# A nanobody against a Dokdonia META domain-containing protein

The surface covered by this nanobody combined strand residues with neighbouring loops, mixing hydrophobic patches with polar and positively charged side chains. It belonged to a META domain-containing protein from Dokdonia sp. Hel1_53, possibly represented here by just one domain.

Target sequence: MGPRFAGYFTITQLGDKTLMTNRPTFNIDNQLRRIQGFAGCNTYNAAFTEGGGKLEIVAPLATKKACADGMDIEQKFTEALPKVNAFTIEKNILILFDKERNVLLKAKPTDI

Starting nanobody: EVQLVESGGGLVQAGGSLRLSCVASGITISSTFMAWYRQPPGNERDWVATILDDQTAYADSVKGRFTVSRDNAKNTLYLQMNSLEPEDTATYYCWDFGNKIWGQGTLVTVSS

Predicted starting complex, target first:
């Protein structure tokens, strides 16, 4: 039985790109089955379902401000969410996968 | 003091309609993610709908039948429930993601 989809994570890799700025976050509440956080410019909130390592993220809403930086990251992050099919959390590293087991993103625990 | 108070629940025949209200005090709901959840008897709380500004999202089980809305002048969140089914029987709660508070709930009973 693997870990539940839960915790606070900051994305360090999106696709094959390492992120240095405007890094999206996952604040994951498994009781409410909700994810919220920073998407690169805006904040967002989405539902999820999970079981046995499978994961589906649905119905995201986000604020609608414009930023000088981070809009490209936000677009790529937002495009990745509906592709998510599975996750792992090993040694506190979150990895999200598509249905073909390609890595969509990696995230580390959010610093204090 | 921050408080959410739900009202408008009751007994209704299948196919009927109800409008639930959630009055907020001590916070302004116009700038936060807000949600309706419901707890069927003997079950966990399930997500129903989320609202941010003019954006809304719905659980599949209620799409097309329920509408979430907000009146910012009255600091009140609404849930219009149409075409009610016995499976909609539950205690309905509003939730404020920003302050992480629940209301006390309002009971909706749908008889066949």
């Amino acid at each position: 039985m693997g870990p539940r989809f839960a915790g606070y994570f900051t994305i360090t890799q999106l696709g094959d790109k390492t992120l240095m700025t405007n890094r999206p976050t996952f604040n994951i509440d498994n009781q409410l089955r909700r994810i919220q956080g920073f998407a690169g410019c805006n904040t967002y909130n989405a539902a999820f379902t999970e079981g046995g390592g499978k994961l589906e993220i649905v119905a995201p809403l986000a604020t609608k401000k414009a930023c000088a930086d981070g809009m490209d990251i936000e677009q790529k992050f937002t495009e990745a969410l509906p592709k998510v099919n599975a996750f792992t959390i090993e040694k506190n590293i979150l990895i999200l996968f598509d249905k073909e087991r390609n890595v969509l993103l990696k995230a580390k625990p959010t610093d204090i | 003091e921050v408080q959410l108070v739900e009202s408008g629940g009751g007994l209704v025949q299948a196919g009927g309609s109800l409008r639930l209200s959630c009055v907020a005090s001590g916070i302004t709901i116009s700038s936060t993610f807000m949600a309706w959840y419901r707890q069927p008897p003997g079950n966990e709380r399930d997500w129903v709908a989320t609202i941010l500004d003019d954006q809304t999202a719905y659980a599949d089980s209620v799409k097309g039948r329920f509408t979430v809305s907000r009146d910012n002048a009255k600091n009140t969140l609404y849930l219009q429930m149409n075409s009610l089914e016995p499976e909609d029987t539950a205690t309905y709660y509003c939730w404020d993601f920003g302050n992480k508070i629940w209301g006390q709930g309002t009971l909706v009973t749908v008889s066949s």

Numbering runs sequentially along each chain and follows no antibody scheme. All structures and binding outcomes were computed, and none was tested experimentally. Each design was compared with the parent sequence, the best one up to that point.

## 1. Ala57 to Met

The binder's Ala57, in CDR2, rested against target Leu61. Mutating it to Met brought a large predicted loss, with no reliable binding pose. The long side chain probably did not fit where a methyl group had sufficed.

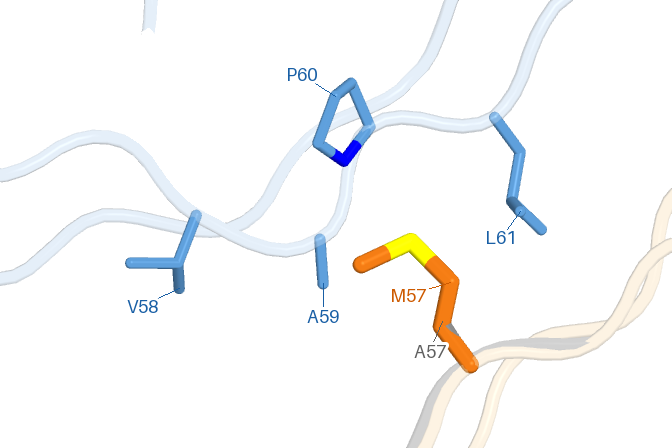
Ala57 to Met is overlaid on the parent's pose near target Ala59 and Leu61, with the old side chain gray, the new one orange and target residues blue. Each close-up shows one of several predicted models, with close polar atoms joined by dashes; the discussion ignores those that don't recur across predictions.

## 2. Phe33 to Tyr, Gln55 to Arg, Trp95 to Phe

The binder's Phe33, in CDR1, lay against target Thr43, Tyr44, Asn45 and Leu61. Its Gln55, in CDR2, touched target Leu61 and Lys64 and hydrogen-bonded to the Ala62 backbone, while its Trp95, in CDR3, covered target Leu32. Predicted affinity was far lower, and the complex could not be modelled confidently. A smaller ring at 95 may have covered the leucine poorly, but no mutation was isolated.

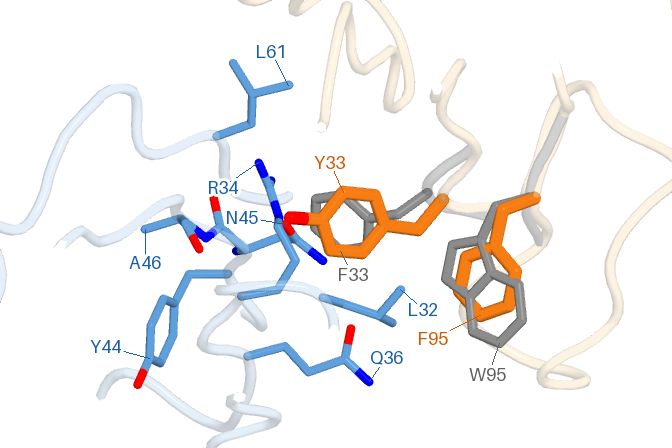
Phe33 to Tyr and Trp95 to Phe are overlaid on the parent's pose near target Leu32, Tyr44 and Asn45.

## 3. Phe33 to Tyr, Gln55 to Arg, Ala57 to Thr

The mutations at binder positions 33 and 55 returned, joined by one at Ala57, beside target Leu61. This design was predicted to bind more tightly and became the parent sequence.

Tyr33 kept much of the ring's packing and added hydrogen bonds to target Thr43 and the backbone of Thr43 and Tyr44. Arg55 retained the bond to the target's Ala62 backbone, though it put a positive charge near Lys64. Thr57 touched target Ala59 as well as Leu61, and the binder's Trp47 also reached Ala59. The added bonds and packing plausibly explained the gain, without any one mutation earning the credit. In hindsight, design 2 probably suffered from losing Trp95, lacking Thr57, or both.

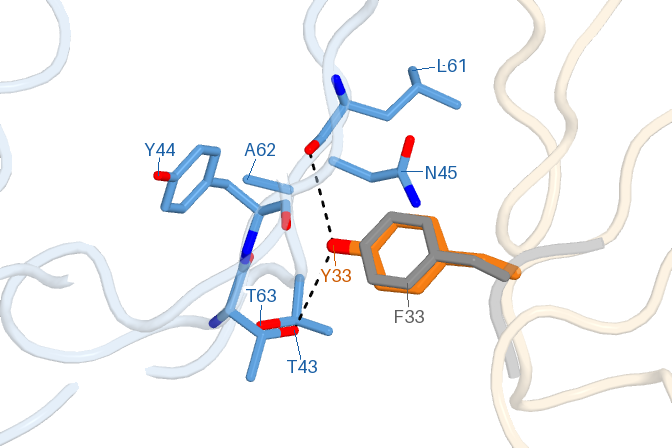
Phe33 to Tyr is shown beside target Thr43, Tyr44, Asn45 and Leu61.

## 4. Tyr33 to Ser, Ile51 to Lys, Phe97 to Ser

The binder's Tyr33 bonded to the target strand at Thr43 and Tyr44, its Ile51 grazed target Leu61, and its Phe97, in CDR3, lay across target Arg34, Gln36 and Asn45. The design came out far behind in the prediction, without a dependable pose. Removing two rings likely stripped away much of the packing on the strands.

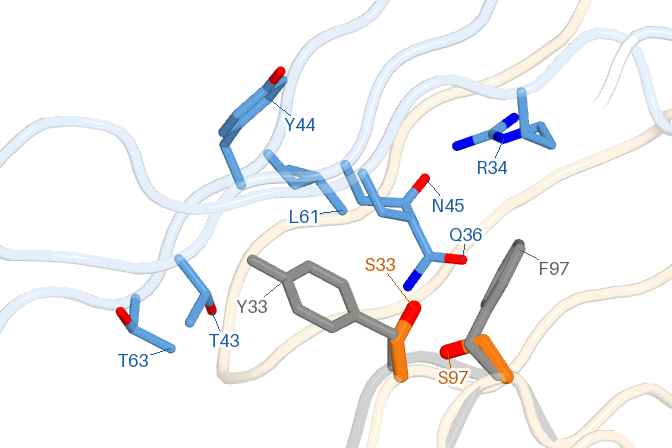
Tyr33 to Ser and Phe97 to Ser are overlaid on the parent's pose near target Arg34, Gln36 and Asn45.

## 5. Leu52 to Met, Arg55 to Val

In the binder's CDR2, Leu52 nestled against target Ala62 and Thr63, and Arg55 bonded to the Ala62 backbone. A large predicted loss followed, and placement became uncertain. Valine would remove the charge near target Lys64, but its side chain cannot hydrogen-bond, and methionine may have fitted the loop less well.

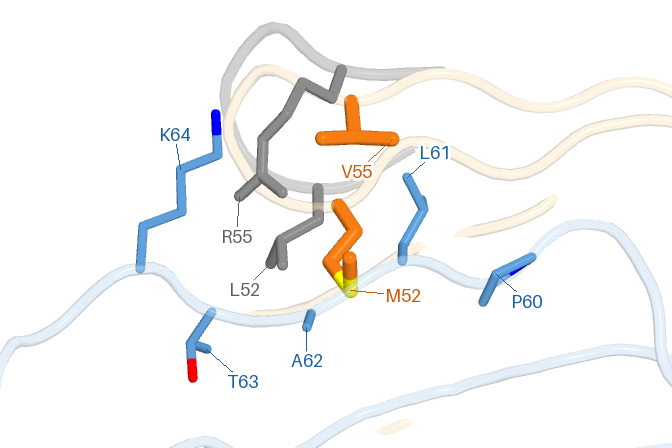
Leu52 to Met and Arg55 to Val are overlaid on the parent's pose near target Ala62, Thr63 and Lys64.

## 6. Tyr33 to Gln, Thr57 to Met

Both binder residues touched target Leu61, with Tyr33 also bonding to the strand and Thr57 reaching Ala59. The design was predicted to bind much more weakly, with no convincing pose. Met57 had already been costly alone, and glutamine offered polar groups without a flat ring, so either could have contributed.

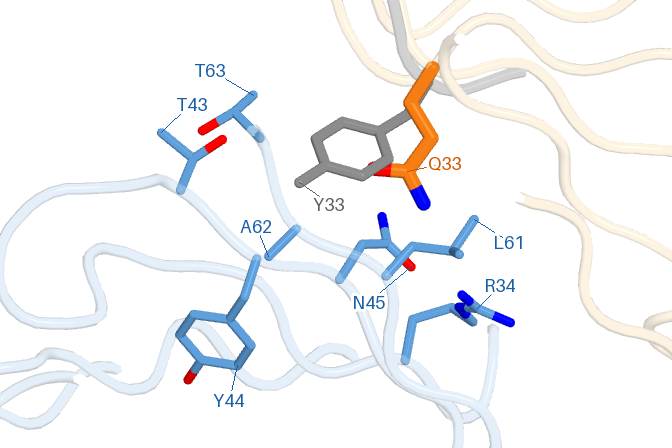
Tyr33 to Gln is overlaid on the parent's pose near target Thr43, Tyr44 and Asn45.

## 7. Thr50 to Ser, Ile51 to Gln, Leu52 to Phe

The binder's Thr50, in CDR2, hydrogen-bonded to target Arg34 and touched Leu61. Its neighbours Ile51 and Leu52 met the target loop from Leu61 to Thr63, the former only faintly. Predicted affinity fell sharply, and no pose was trustworthy. Serine kept the hydroxyl but lost a methyl group, while phenylalanine may have crowded the loop.

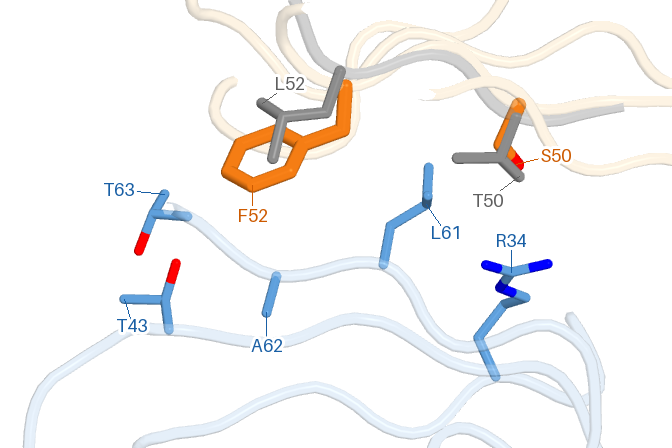
Leu52 to Phe and Thr50 to Ser are overlaid on the parent's pose near target Arg34, Leu61 and Ala62.

## 8. Thr32 to Glu, Asp53 to Glu

Neither the binder's Thr32, in CDR1, nor its Asp53, in CDR2, touched the target consistently. The pair of mutations gave a predicted gain and was carried forward. The glutamates made no lasting contacts either, so contacts did not explain the result. Extra negative charge may have suited this arginine- and lysine-bearing surface from a distance.

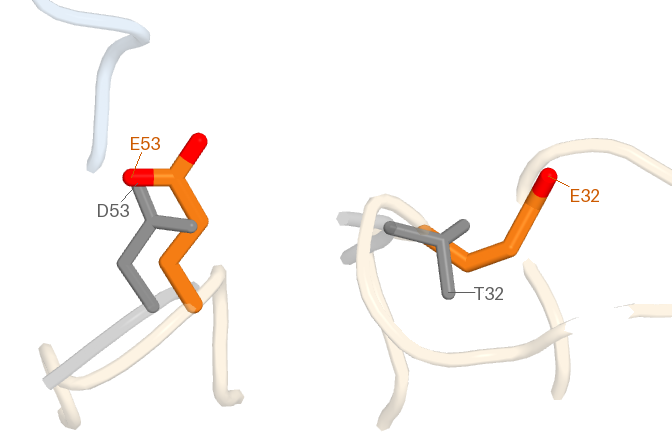
Thr32 to Glu and Asp53 to Glu are shown, with no target residue close enough to draw.

## 9. Ile51 to Val, Leu52 to Met, Phe97 to Trp

The binder's Ile51 and Leu52 lay along the target's Leu61 loop, and its Phe97 covered target Arg34, Gln36 and Asn45. This combination fell far behind in the prediction and had no secure pose. Tryptophan may have been too bulky there, although Met52 had also featured in an earlier loss.

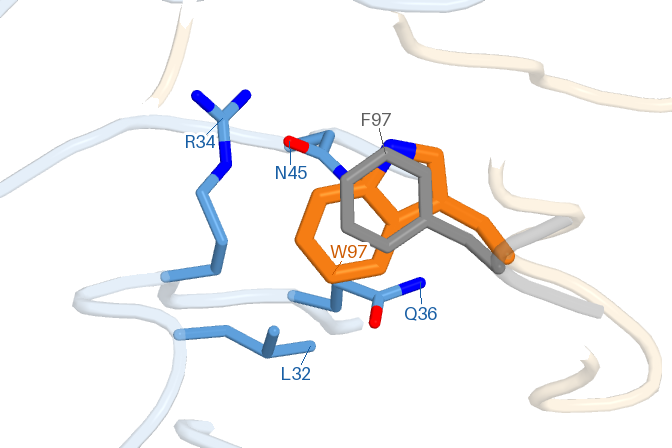
Phe97 to Trp is overlaid on the parent's pose near target Arg34, Gln36 and Asn45.

## 10. Thr50 to Met, Trp95 to Met

The binder's Thr50 linked target Arg34 and Leu61, while its Trp95 sat against target Leu32. The predicted loss was large, leaving the binding mode unresolved. Giving up both a hydroxyl and a broad ring probably weakened two separate parts of the interface.

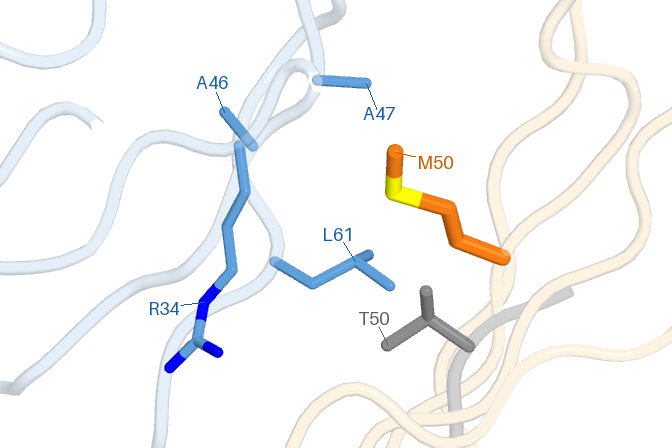
Thr50 to Met is shown near target Arg34, Ala47 and Leu61.

## 11. Tyr33 to Asn

This single mutation replaced the binder ring that lay against target Tyr44, Asn45 and Leu61 and bonded to Thr43. Predicted affinity was much lower, with no credible pose. Asparagine can hydrogen-bond, but it likely lacked the reach and packing surface that both phenylalanine and tyrosine had supplied.

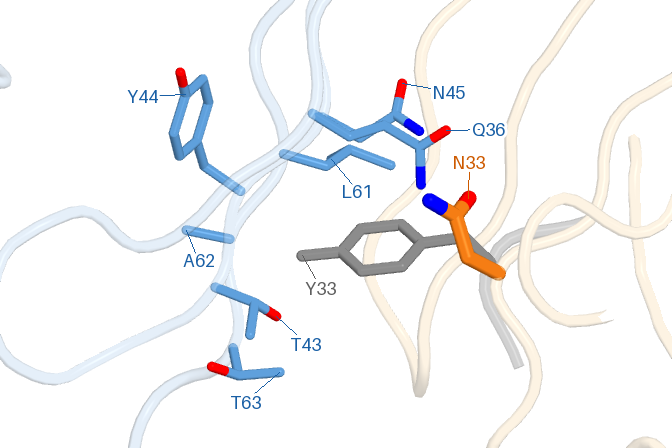
Tyr33 to Asn is overlaid on the parent's pose near target Thr43, Tyr44, Asn45 and Leu61.

## 12. Tyr33 to Ile, Leu52 to Ile, Lys100 to Trp

The binder's Tyr33 met the target strand around Tyr44, its Leu52 touched target Ala62 and Thr63, and its Lys100, in CDR3, had no regular partner. The design was predicted to bind far more weakly and could not be placed reliably. Hydrophobicity at 33 may not have substituted for a ring, though the other mutations clouded that reading.

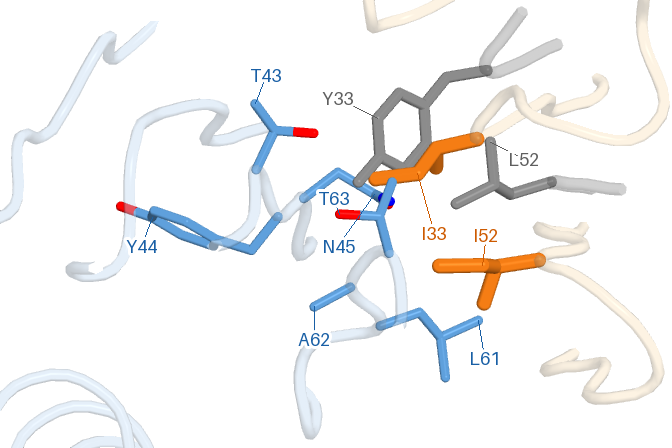
Tyr33 to Ile and Leu52 to Ile are shown near target Thr43, Tyr44 and Ala62.

## 13. Thr50 to Asn, Ile51 to Val, Leu52 to Ile

These adjacent binder residues faced the target from Leu61 to Thr63, with Thr50 also bonding to Arg34. Another large predicted loss resulted, and the pose was doubtful. Even modest changes in length and branching may have upset the fit of this CDR2 segment.

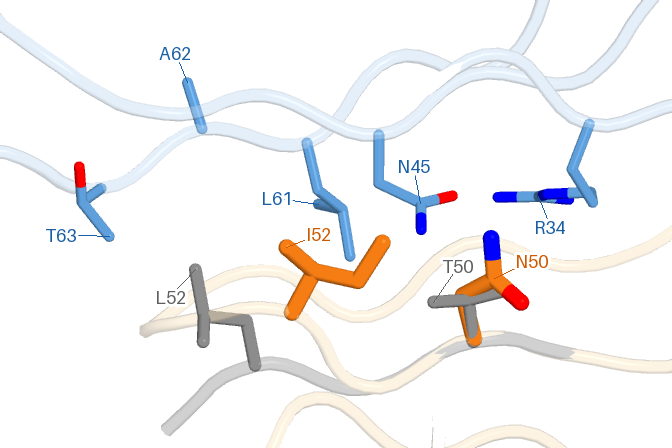
Leu52 to Ile and Thr50 to Asn are overlaid on the parent's pose near target Arg34, Leu61 and Thr63.

## 14. Thr56 to Ser

The binder's Thr56, in CDR2, only brushed target Leu61. With serine there, the design came out ahead in the prediction and became the parent sequence. Ser56 made the same marginal contact, which left the gain unexplained. Losing the methyl group may have helped the neighbouring residues settle.

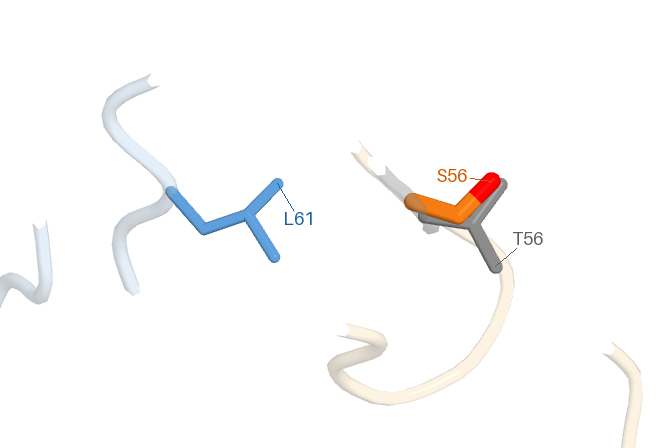
Thr56 to Ser is shown beside target Leu61.

## 15. Leu52 to Trp, Arg55 to Lys

The binder's Leu52 and Arg55 together held the target loop from Ala62 to Lys64. Predicted affinity dropped steeply, and no firm pose emerged. Tryptophan may have been oversized, and lysine kept the charge near target Lys64 while perhaps losing the backbone bond.

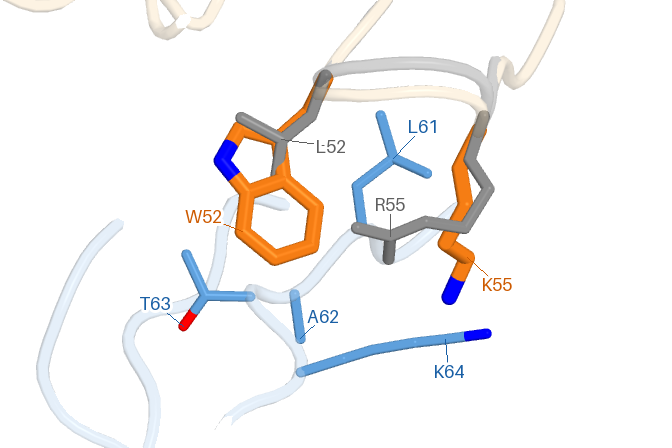
Leu52 to Trp and Arg55 to Lys are overlaid on the parent's pose near target Ala62, Thr63 and Lys64.

## 16. Thr50 to Ser, Leu52 to Ile, Thr57 to Asn

The binder's two threonines flanked target Leu61, and its Leu52 touched target Ala62 and Thr63. The prediction put this design far behind, with an uncertain pose. Both threonine mutations removed a methyl group, possibly loosening the packing around Leu61, but their effects could not be separated from that of Ile52.

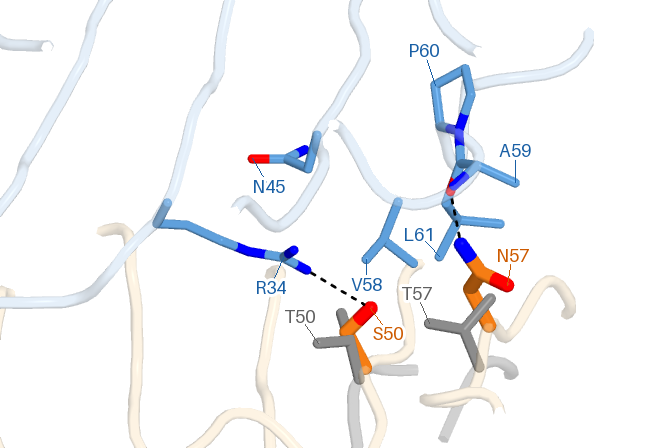
Thr57 to Asn and Thr50 to Ser are shown near target Arg34, Ala59 and Leu61.

## 17. Tyr33 to Thr, Leu52 to Phe

The binder's Tyr33 bonded to target Thr43 and Tyr44, while its Leu52 lay against target Ala62 and Thr63. The design was predicted to bind much more weakly and lacked a well-defined pose. Threonine's hydroxyl probably fell short of the strand, and a ring at 52 evidently did not compensate.

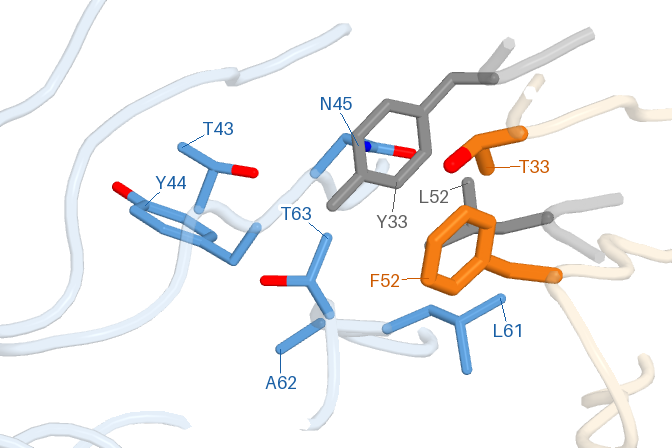
Tyr33 to Thr and Leu52 to Phe are shown near target Thr43, Tyr44, Ala62 and Thr63.

## What the predictions favored

Design 14 was the best overall, with a confidently modelled interface and a large predicted gain over the start. It carried Glu32, Tyr33, Glu53, Arg55, Ser56 and Thr57.

Final nanobody: EVQLVESGGGLVQAGGSLRLSCVASGITISSEYMAWYRQPPGNERDWVATILEDRSTYADSVKGRFTVSRDNAKNTLYLQMNSLEPEDTATYYCWDFGNKIWGQGTLVTVSS

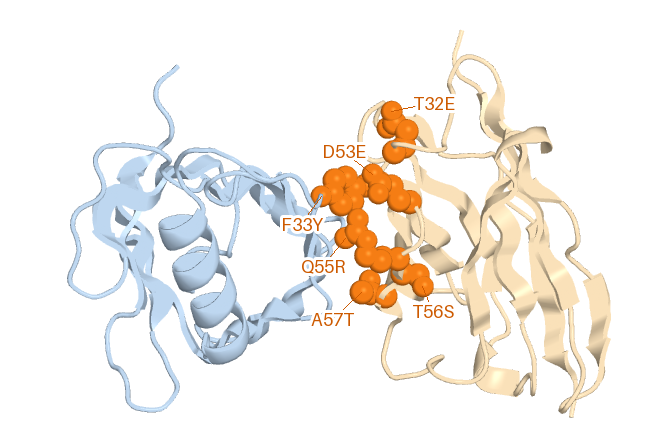
The final complex is shown with the target pale blue, the binder pale orange and the side chains that differ from the start as orange spheres.

On the target's strands, the predictions favored aromatic cover: binder Tyr33, with its hydrogen bonds, at target Thr43 to Asn45, and binder Phe97 over target Arg34, Gln36 and Asn45. Binder Trp95 and the framework's Tyr37 and Trp102 gathered around target Leu32, while binder Trp47 covered target Arg34, Ala47 and Ala59. Those framework residues were never varied.

Along the target's Ala59 to Lys64 loop, the preferred binder had compact threonines at 50 and 57, the first also bonding to target Arg34. It kept leucine at 52 and a side chain at 55 able to bond to the target's Ala62 backbone. Glu32 with Glu53, and Ser56, gave predicted gains without new contacts.

The clearest things to avoid in the binder were Asn33 and Met57, each a large predicted loss alone. Other non-aromatic residues at 33 and every replacement at 50, 51, 52, 95 or 97 also accompanied large predicted losses, but only in combinations, so their individual costs remained uncertain.